Fitting a nanobody to ribosomal protein bL21

A binder to the large ribosomal subunit protein bL21 faces a mixed surface. Nonpolar side chains on the target's strands and loops lie close to lysine, glutamine and backbone groups, so covering the former risks taking water from the latter without supplying a new hydrogen-bond partner.

Target sequence: MYAIIKTGGKQIKVEEGQTVYIEKLAAEAGETVTFEDVLFVGGDNVKVGNPTVEGATVTAKVEKQGRAKKITVFRYKPKKNVHKKQGHRQPYTKVTIEKINA

Starting nanobody: QVQLVESGGGLVQAGGSLRLSCAASGFTSSILIMHWYRQAPGKEREWVAAIATRNGGTHYADSVKGRFTISRDNAKNTVYLQMNSLKPEDTAVYYCNVFVDEEDYLVTQYWGQGTQVTVSA

Here is the predicted structure of the unmutated complex.
């Protein structure tokens, strides 16, 4: 069973037990977060969102907060006008998917 | 580069049938699921049917169950929507949509331009 969720303006495919790097959330390591924007649930009992799957959630444990230079949290693509002087690093939240509640 | 092209729309009388096609080309990543959506004038876009590419599982909105059949040609990356017992309320622009597994866990949606279906009373 997998879910497609929307978080941080991006769509990701997640499975229970998977570790993913996502756009920063306001949460501390060890906390459990809940994603409510579930677009699709795949597997034996498919549920299709319109635009979200009603009542579906994904819970995850926050492993750490960090900042990356070259981490592939999402398909990072500089849009234009890169801020070359600042050395700015993309904040991320590392989470482990605990449960897909569909 | 990547394209979804719908075809098969047209004008039909109530009780009639149409078969829509959506040809997917230029995709280098795995397509997870192919959908049909529709949008009538002045209404929100609504989901109609889906087919999962891995197991061929089919799913339908309640409003079309028993009348519409989604299918896929595995060799051609083409999805079909057979629409039977058409009603005036089925009048809409029909859109093809796919979810693509781009990288490890990133997913992208792609939309076609749509094909008009008009069902006269």
């Amino acid at each position: 069973m997998y879910a497609i969720i929307k978080t941080g303006g991006k769509q990701i495919k997640v499975e229970e037990g998977q570790t993913v790097y996502i756009e920063k959330l306001a949460a501390e390591a060890g906390e459990t977060v809940t994603f409510e924007d579930v677009l699709f649930v795949g597997g034996d009992n498919v549920k299709v969102g319109n635009p979200t799957v009603e009542g579906a959630t994904v819970t995850a444990k926050v492993e750490k907060q960090g900042r990356a230079k070259k981490i592939t949290v999402f398909r990072y693509k500089p849009k234009k006008n890169v801020h070359k002087k600042q050395g700015h690093r993309q904040p991320y939240t590392k989470v482990t998917i605990e449960k897909i509640n569909a | 580069q990547v394209q979804l092209v719908e075809s098969g729309g047209g004008l039909v009388q109530a009780g009639g049938s149409l078969r829509l096609s959506c040809a997917a080309s230029g995709f280098t990543s795995s397509i997870l699921i192919m959908h049909w959506y529709r949008q009538a004038p002045g209404k929100e876009r609504e989901w109609v049917a889906a087919i999962a590419t891995r197991n061929g599982g089919t799913h339908y909105a309640d409003s079309v169950k028993g009348r519409f059949t989604i299918s896929r040609d595995n060799a051609k990356n083409t999805v079909y929507l057979q629409m039977n017992s058409l009603k005036p309320e089925d009048t809409a622009v029909y859109y093809c949509n796919v979810f693509v597994d781009e990288e490890d866990y990133l997913v992208t949606q792609y939309w076609g331009q749509g094909t008009q279906v008009t069902v006269s009373a």

All structures and binding outcomes here come from computation, and none has been measured. Residues are numbered sequentially along each chain, without an antibody numbering scheme. Replacements are always in the nanobody, and each mutant is made from, and compared with, the running best.

1. Y105H and V107L alter the third binding loop, CDR3. Binder Tyr105 packs on target Ile12 and Val20 and hydrogen-bonds to the backbones of Lys13 and Tyr21. Binder Val107 lies against target Ile4, Gln11, Ile12 and Lys13, pairing its backbone with that of Gln11. Predicted affinity decreases sharply. The mutant has no reliably modelled position on the target, so neither its contacts nor the responsible replacement can be identified.

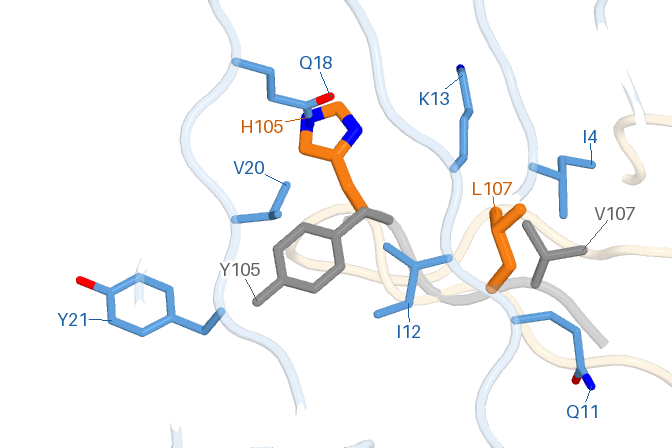
Y105H and V107L near target Gln11, Ile12, Lys13 and Val20, with old side chains gray, new ones orange and target residues blue. Each close-up shows one of several predicted models, with close polar atoms joined by dashes; the text counts only contacts that most of the models share.

2. I33V changes a CDR1 residue resting on target Phe40. In CDR3, D101L replaces the salt-bridge partner of target Lys13, and L106N a residue that grazes Gln11 and Ile12. The mutant comes out ahead in the prediction and becomes the running best. Binder Val33 and Asn106 keep their predecessors' contacts, while Leu101 packs on Lys13. Covering lysine's hydrocarbon stem may be worth as much as an exposed ion pair, though no single replacement can be credited.

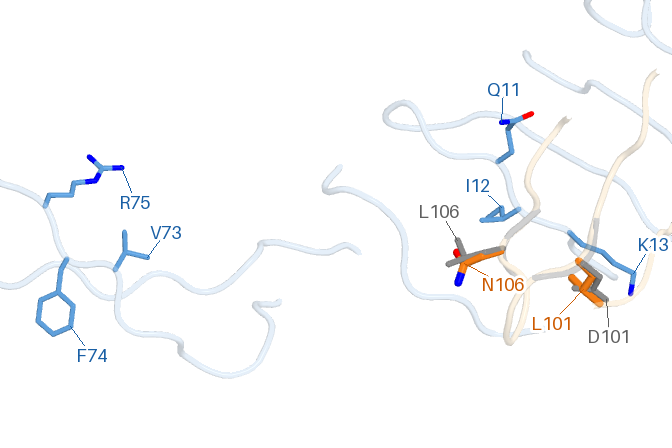
D101L and L106N with target Gln11, Ile12 and Lys13.

3. L32H and H35I alter CDR1, where binder Leu32 touches target Ile4 and Lys13, and His35 touches Phe40 and Val48. The pair is predicted to stabilize the complex and is carried forward. His32 packs on and hydrogen-bonds to target Tyr2, while Ile35 meets the same nonpolar partners as before. Either could account for the gain.

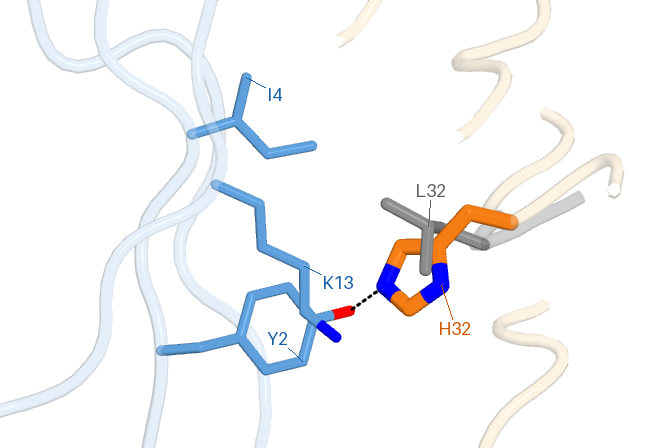
L32H with target Tyr2, Ile4 and Lys13.

4. H32L restores leucine in place of the histidine bonded to target Tyr2. Predicted affinity increases, giving a new running best. Binder Leu32 packs on target Lys13, apparently a better arrangement than the hydrogen bond. This mutant differs from mutant 2 only by H35I, which therefore earns the earlier gain, probably because isoleucine suits the nonpolar surface around target Val48.

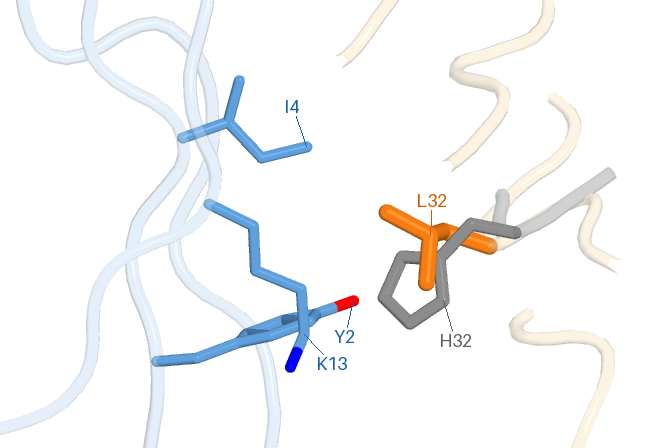
H32L with target Tyr2, Ile4 and Lys13.

5. A50W and H59Y change CDR2 residues that respectively brush target Val48 and pack on Val46, while Y105W enlarges the ring on Ile12 and Val20. The mutant falls far behind in the prediction. Binder Trp50 reaches target Phe40, Val46 and Val48, Tyr59 stays on Val46, and Trp105 adds packing on Tyr21. However, binder Trp47 loses its backbone hydrogen bond to target Asn50, suggesting that the added bulk shifts the fit.

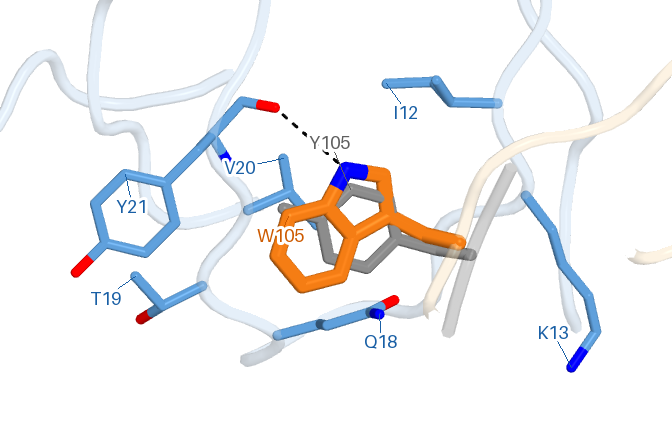
Y105W with target Ile12, Lys13, Val20 and Tyr21.

6. V107L lengthens the residue between target Ile4 and Ile12, and Q109L replaces one that now scarcely reaches Gln11. Together they are predicted to destabilize the complex. Binder Leu107 retains valine's contacts and Leu109 packs on Gln11, but binder Phe99 loses target Leu39. Leucine may fit the strand less well than valine, although its effect is not isolated.

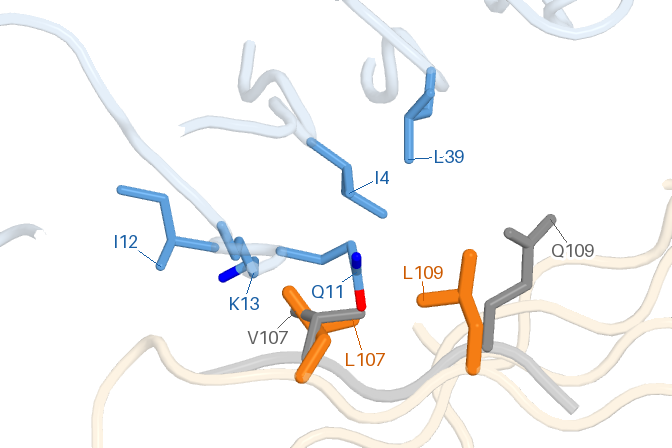
V107L and Q109L with target Ile4, Gln11, Ile12 and Leu39.

7. F99V shrinks the CDR3 ring now resting on target Ile4 and Leu39, and Y105K replaces the ring on Ile12 and Val20. Predicted affinity drops steeply. Binder Val99 hardly reaches Ile4, while Lys105 keeps the backbone bond to Lys13 but packs on Gln18 instead. The hydrogen bond from binder Tyr37 to the backbone of target Gly49 also disappears. Uncovering both nonpolar patches is the likely cost.

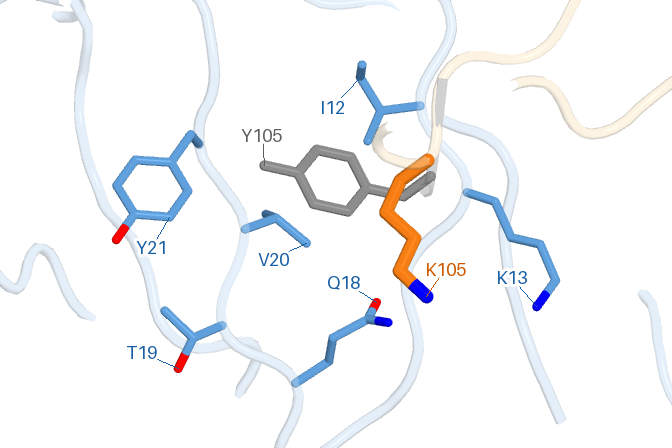
Y105K with target Ile12, Lys13, Gln18 and Val20.

8. L32D, V33F and F99V replace residues packed on target Lys13, on Phe40, and on Ile4 and Leu39, respectively. The mutant comes out far behind in the prediction. Binder Asp32 finds no lasting partner, Val99 only skims Ile4, and Tyr37 again loses its bond to target Gly49. Binder Phe33 reaches target Tyr2 as well as Phe40, but this and new hydrogen bonds elsewhere seem unable to repay the lost packing.

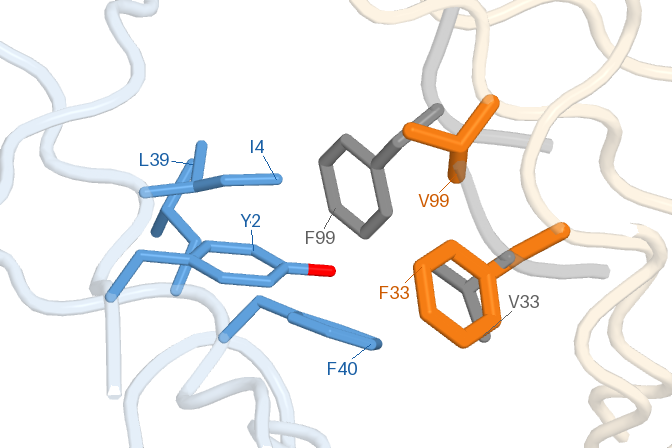
F99V and V33F with target Tyr2, Ile4, Leu39 and Phe40.

9. V33I and V107I each add a carbon, to the residues on target Phe40 and beside Ile4 and Ile12. Predicted affinity is essentially unchanged, and the running best stays. Both isoleucines keep the valines' contacts, and binder Gln109 gains a hydrogen bond to target Gln11. These positions appear to accept either β-branched hydrocarbon side chain.

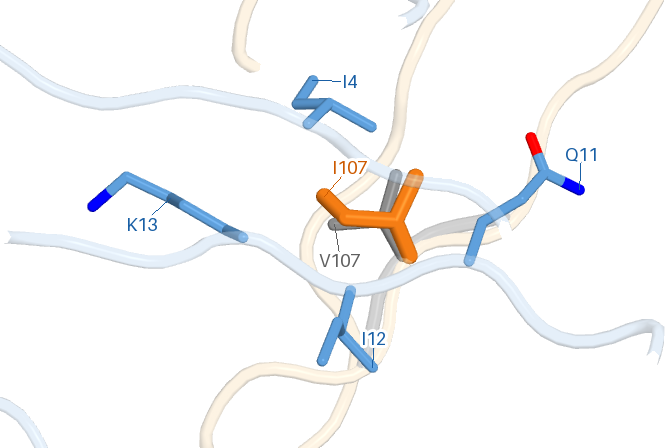
V107I with target Ile4, Gln11, Ile12 and Lys13.

10. L32S and L101V shorten both leucines that rest on target Lys13. Predicted affinity decreases. Binder Ser32 merely brushes target Tyr2, and Val101 scarcely meets Lys13. The shorter side chains probably leave the lysine's stem uncovered.

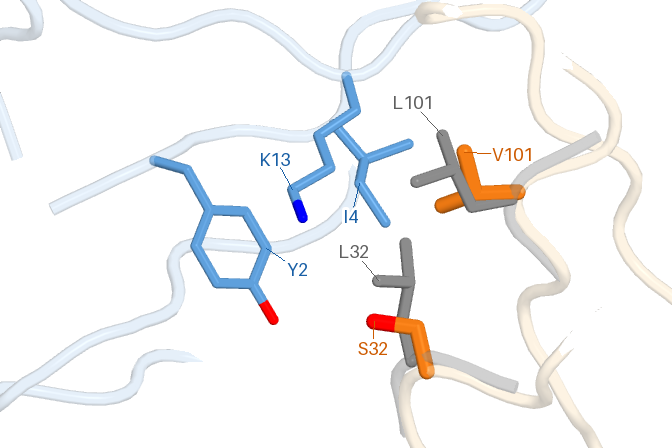
L32S and L101V with target Tyr2, Ile4 and Lys13.

11. Y105G removes the side chain lying on target Ile12 and Val20. This is predicted to destabilize the complex. Binder Gly105 only grazes Ile12 and Lys13, and the hydrogen bonds to the Lys13 and Tyr21 backbones are gone. As a lone replacement, it shows that tyrosine contributes, probably through both packing and holding the loop in shape.

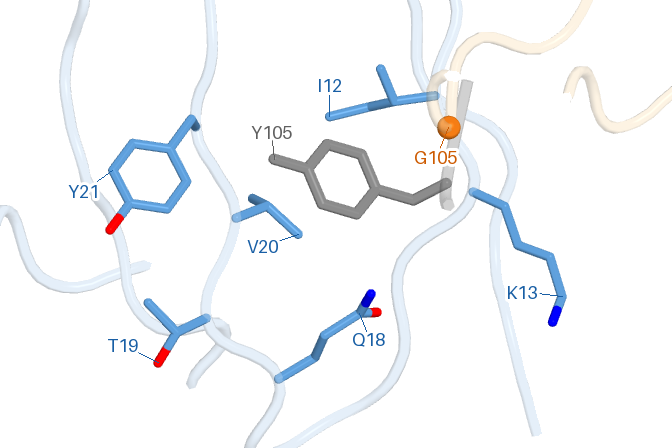
Y105G with target Ile12, Lys13, Val20 and Tyr21.

12. L32I and I35H replace residues on target Lys13 and Val48, and E103G changes a CDR3 residue with no persistent target contact. The prediction puts this mutant far behind. Binder Ile32 makes only glancing contacts, Gly103 makes no steady ones, and His35 touches target Phe40 and Val48, while binder Trp47 loses its bond to Asn50. Undoing H35I plausibly contributes, as may looser packing at 32 and a more flexible loop.

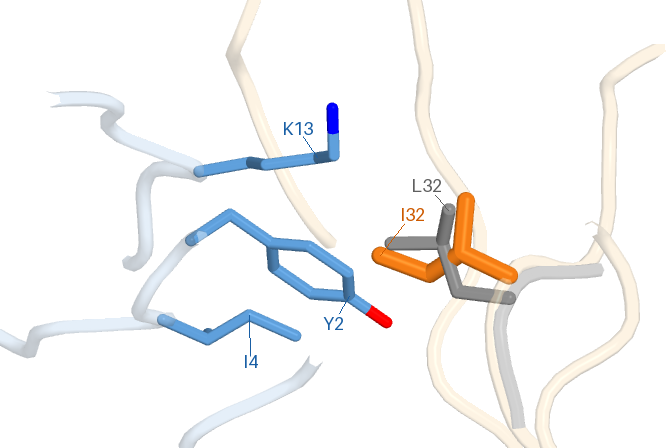
L32I with target Tyr2, Ile4 and Lys13.

13. V33F and Y105W enlarge the residues on target Phe40 and on Ile12 and Val20. Predicted affinity decreases. Binder Phe33 adds contact with target Val46 and Trp105 with Tyr21, but binder Leu32 comes off Lys13. The larger rings may gain their contacts by disturbing existing ones.

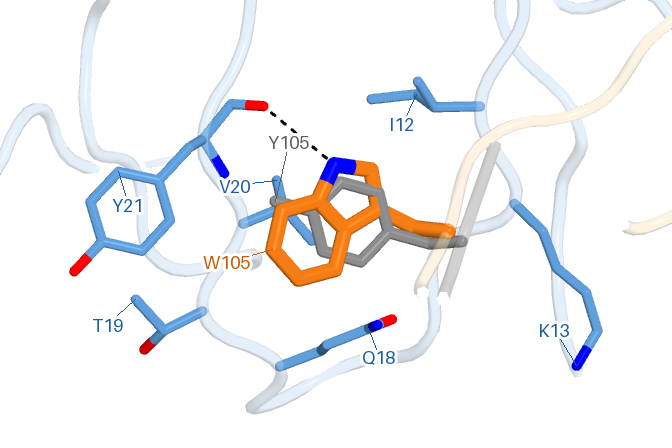
Y105W with target Ile12, Val20 and Tyr21.

14. I35R and Y105E put charges where the binder packs on target Val48 and on Ile12 and Val20. They are predicted to destabilize the complex greatly. Binder Arg35 only brushes target Leu39, Val48 and Gly49. Glu105 forms a salt bridge with Lys13 but gives up tyrosine's packing. The ion pair seems poor compensation for placing charges beside nonpolar surfaces.

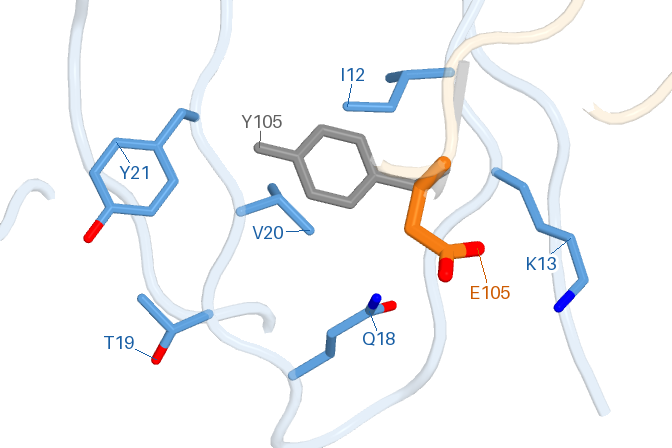
Y105E with target Ile12, Lys13 and Val20.

15. A50M extends the small CDR2 residue that brushes target Val48. The mutant is about level in the prediction and is not kept. Binder Met50 packs on target Phe40 and Val46, and binder Phe99 gains contact with Phe40. The contacts do not explain why this brings no benefit.

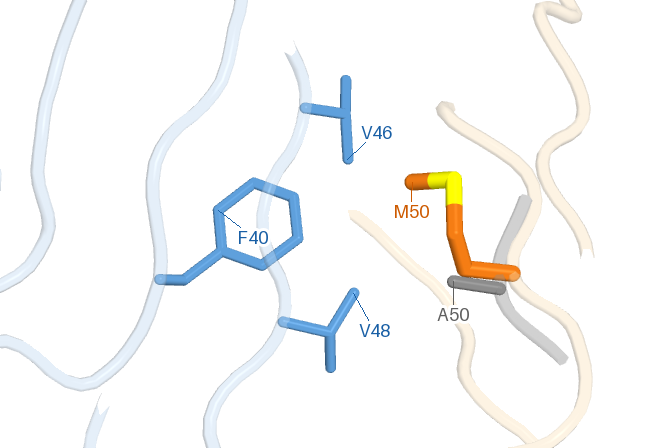
A50M with target Phe40, Val46 and Val48.

16. V33M changes the residue on target Phe40, V107A trims the one lying along Gln11, Ile12 and Lys13, and T108A alters a neighbor with no steady contact. Predicted affinity falls sharply. Binder Met33 stays on Phe40 and Ala108 skims Gln11. Ala107 keeps Ile4, Gln11 and the backbone bond but no longer packs on Ile12 or Lys13, which is the most evident possible cause.

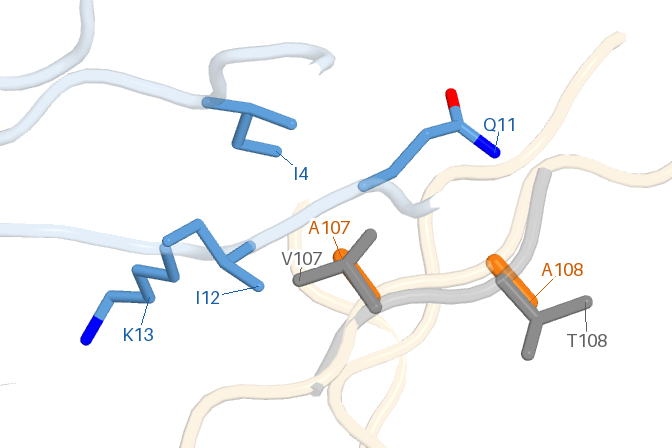
V107A and T108A with target Ile4, Gln11, Ile12 and Lys13.

17. L101I, Y105E and N106H replace residues that respectively pack on target Lys13, cover Ile12 and Val20, and graze Gln11 and Ile12. The mutant comes out behind in the prediction. Binder Ile101 stays on Lys13 and His106 reaches target Lys10. Glu105 keeps Ile12 and the Lys13 backbone bond but loses Val20 and Tyr21, so the missing tyrosine is again a likely contributor.

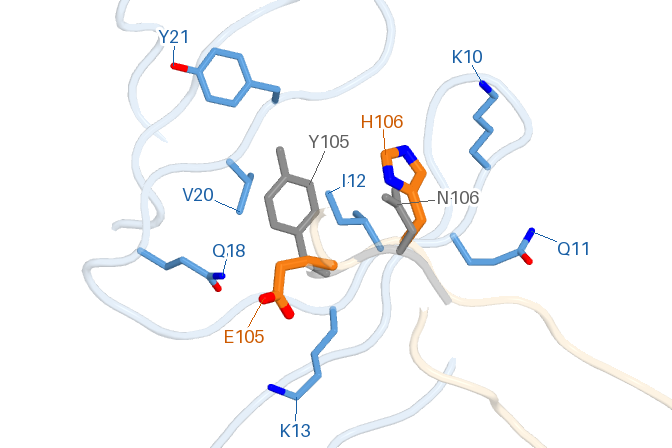
Y105E and N106H with target Lys10, Ile12, Lys13 and Val20.

18. V107I alone enlarges the residue against target Ile4, Gln11, Ile12 and Lys13. Predicted affinity hardly moves, and valine stays. Binder Ile107 makes the same contacts, including the backbone bond to Gln11, suggesting that valine already fills the useful space.

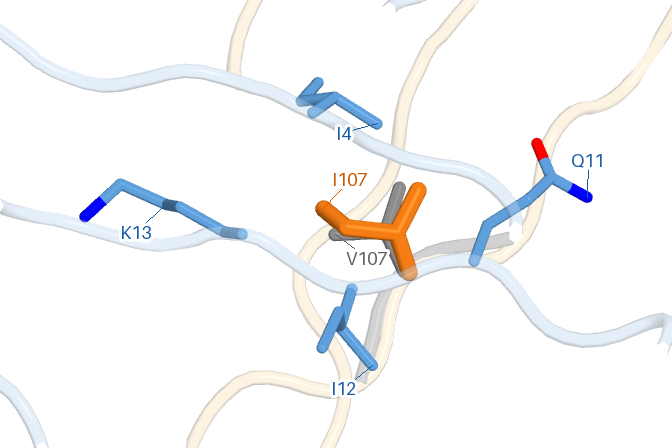
V107I with target Ile4, Gln11, Ile12 and Lys13.

19. Y105R and V107I change the residues on target Ile12 and Val20 and along the Gln11 strand. The pair is predicted to destabilize the complex. Binder Ile107 retains its contacts, while Arg105 keeps the Lys13 backbone bond but turns to target Gln18. Since V107I alone is neutral, the loss probably comes from arginine leaving Ile12, Val20 and Tyr21.

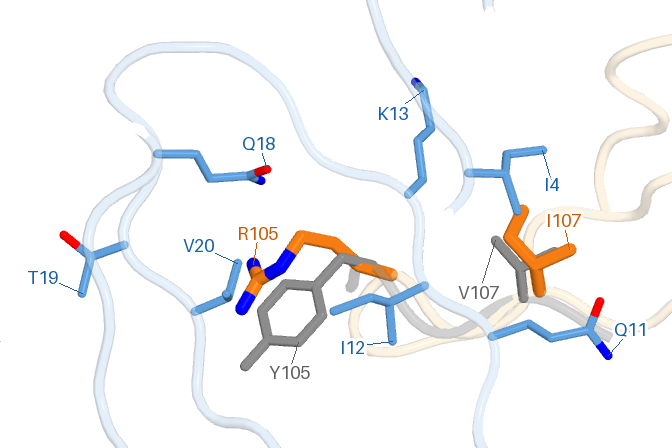
Y105R and V107I with target Ile12, Lys13, Gln18 and Val20.

The best design overall is mutant 4, which carries I33V, H35I, D101L and L106N. It has a confidently modelled interface and comes out far ahead of the starting nanobody in the prediction.

Final nanobody: QVQLVESGGGLVQAGGSLRLSCAASGFTSSILVMIWYRQAPGKEREWVAAIATRNGGTHYADSVKGRFTISRDNAKNTVYLQMNSLKPEDTAVYYCNVFVLEEDYNVTQYWGQGTQVTVSA

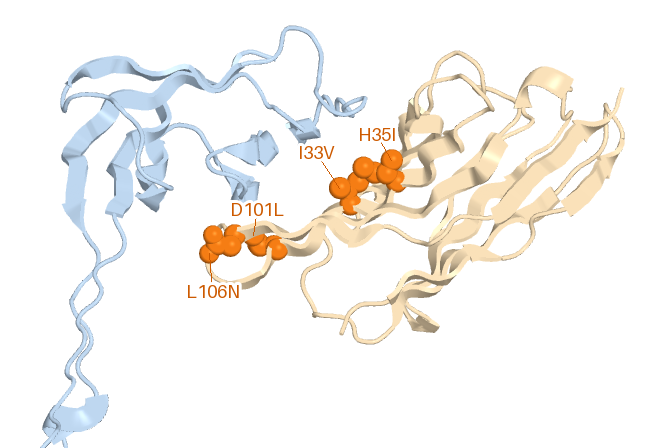
The final complex, with the target pale blue, the binder pale orange and side chains that differ from the start as orange spheres.

The predictions favor a CDR3 that pairs its backbone with target Gln11 and Lys13 while covering the nonpolar residues nearby. That means tyrosine at binder position 105 for target Ile12 and Val20, and valine or isoleucine at 107 for Ile4 and Ile12. Phenylalanine at 99 appears to suit target Ile4 and Leu39, though it is never replaced alone. Leucines at binder positions 32 and 101 are favored against target Lys13, valine or isoleucine at 33 against Phe40, and isoleucine at 35 against Val48. Binder Tyr37, Trp47 and His59 complete the interface along the target loop from Val46 to Asn50.

The predictions generally disfavor mutants that shorten these packing side chains, put charges at 32, 35 or 105, or add larger rings at 33, 50 or 105, although most such changes are tested only in combination. An extra hydrogen bond, salt bridge or contact is not in itself a sign of higher predicted affinity, especially when it comes at the expense of existing packing.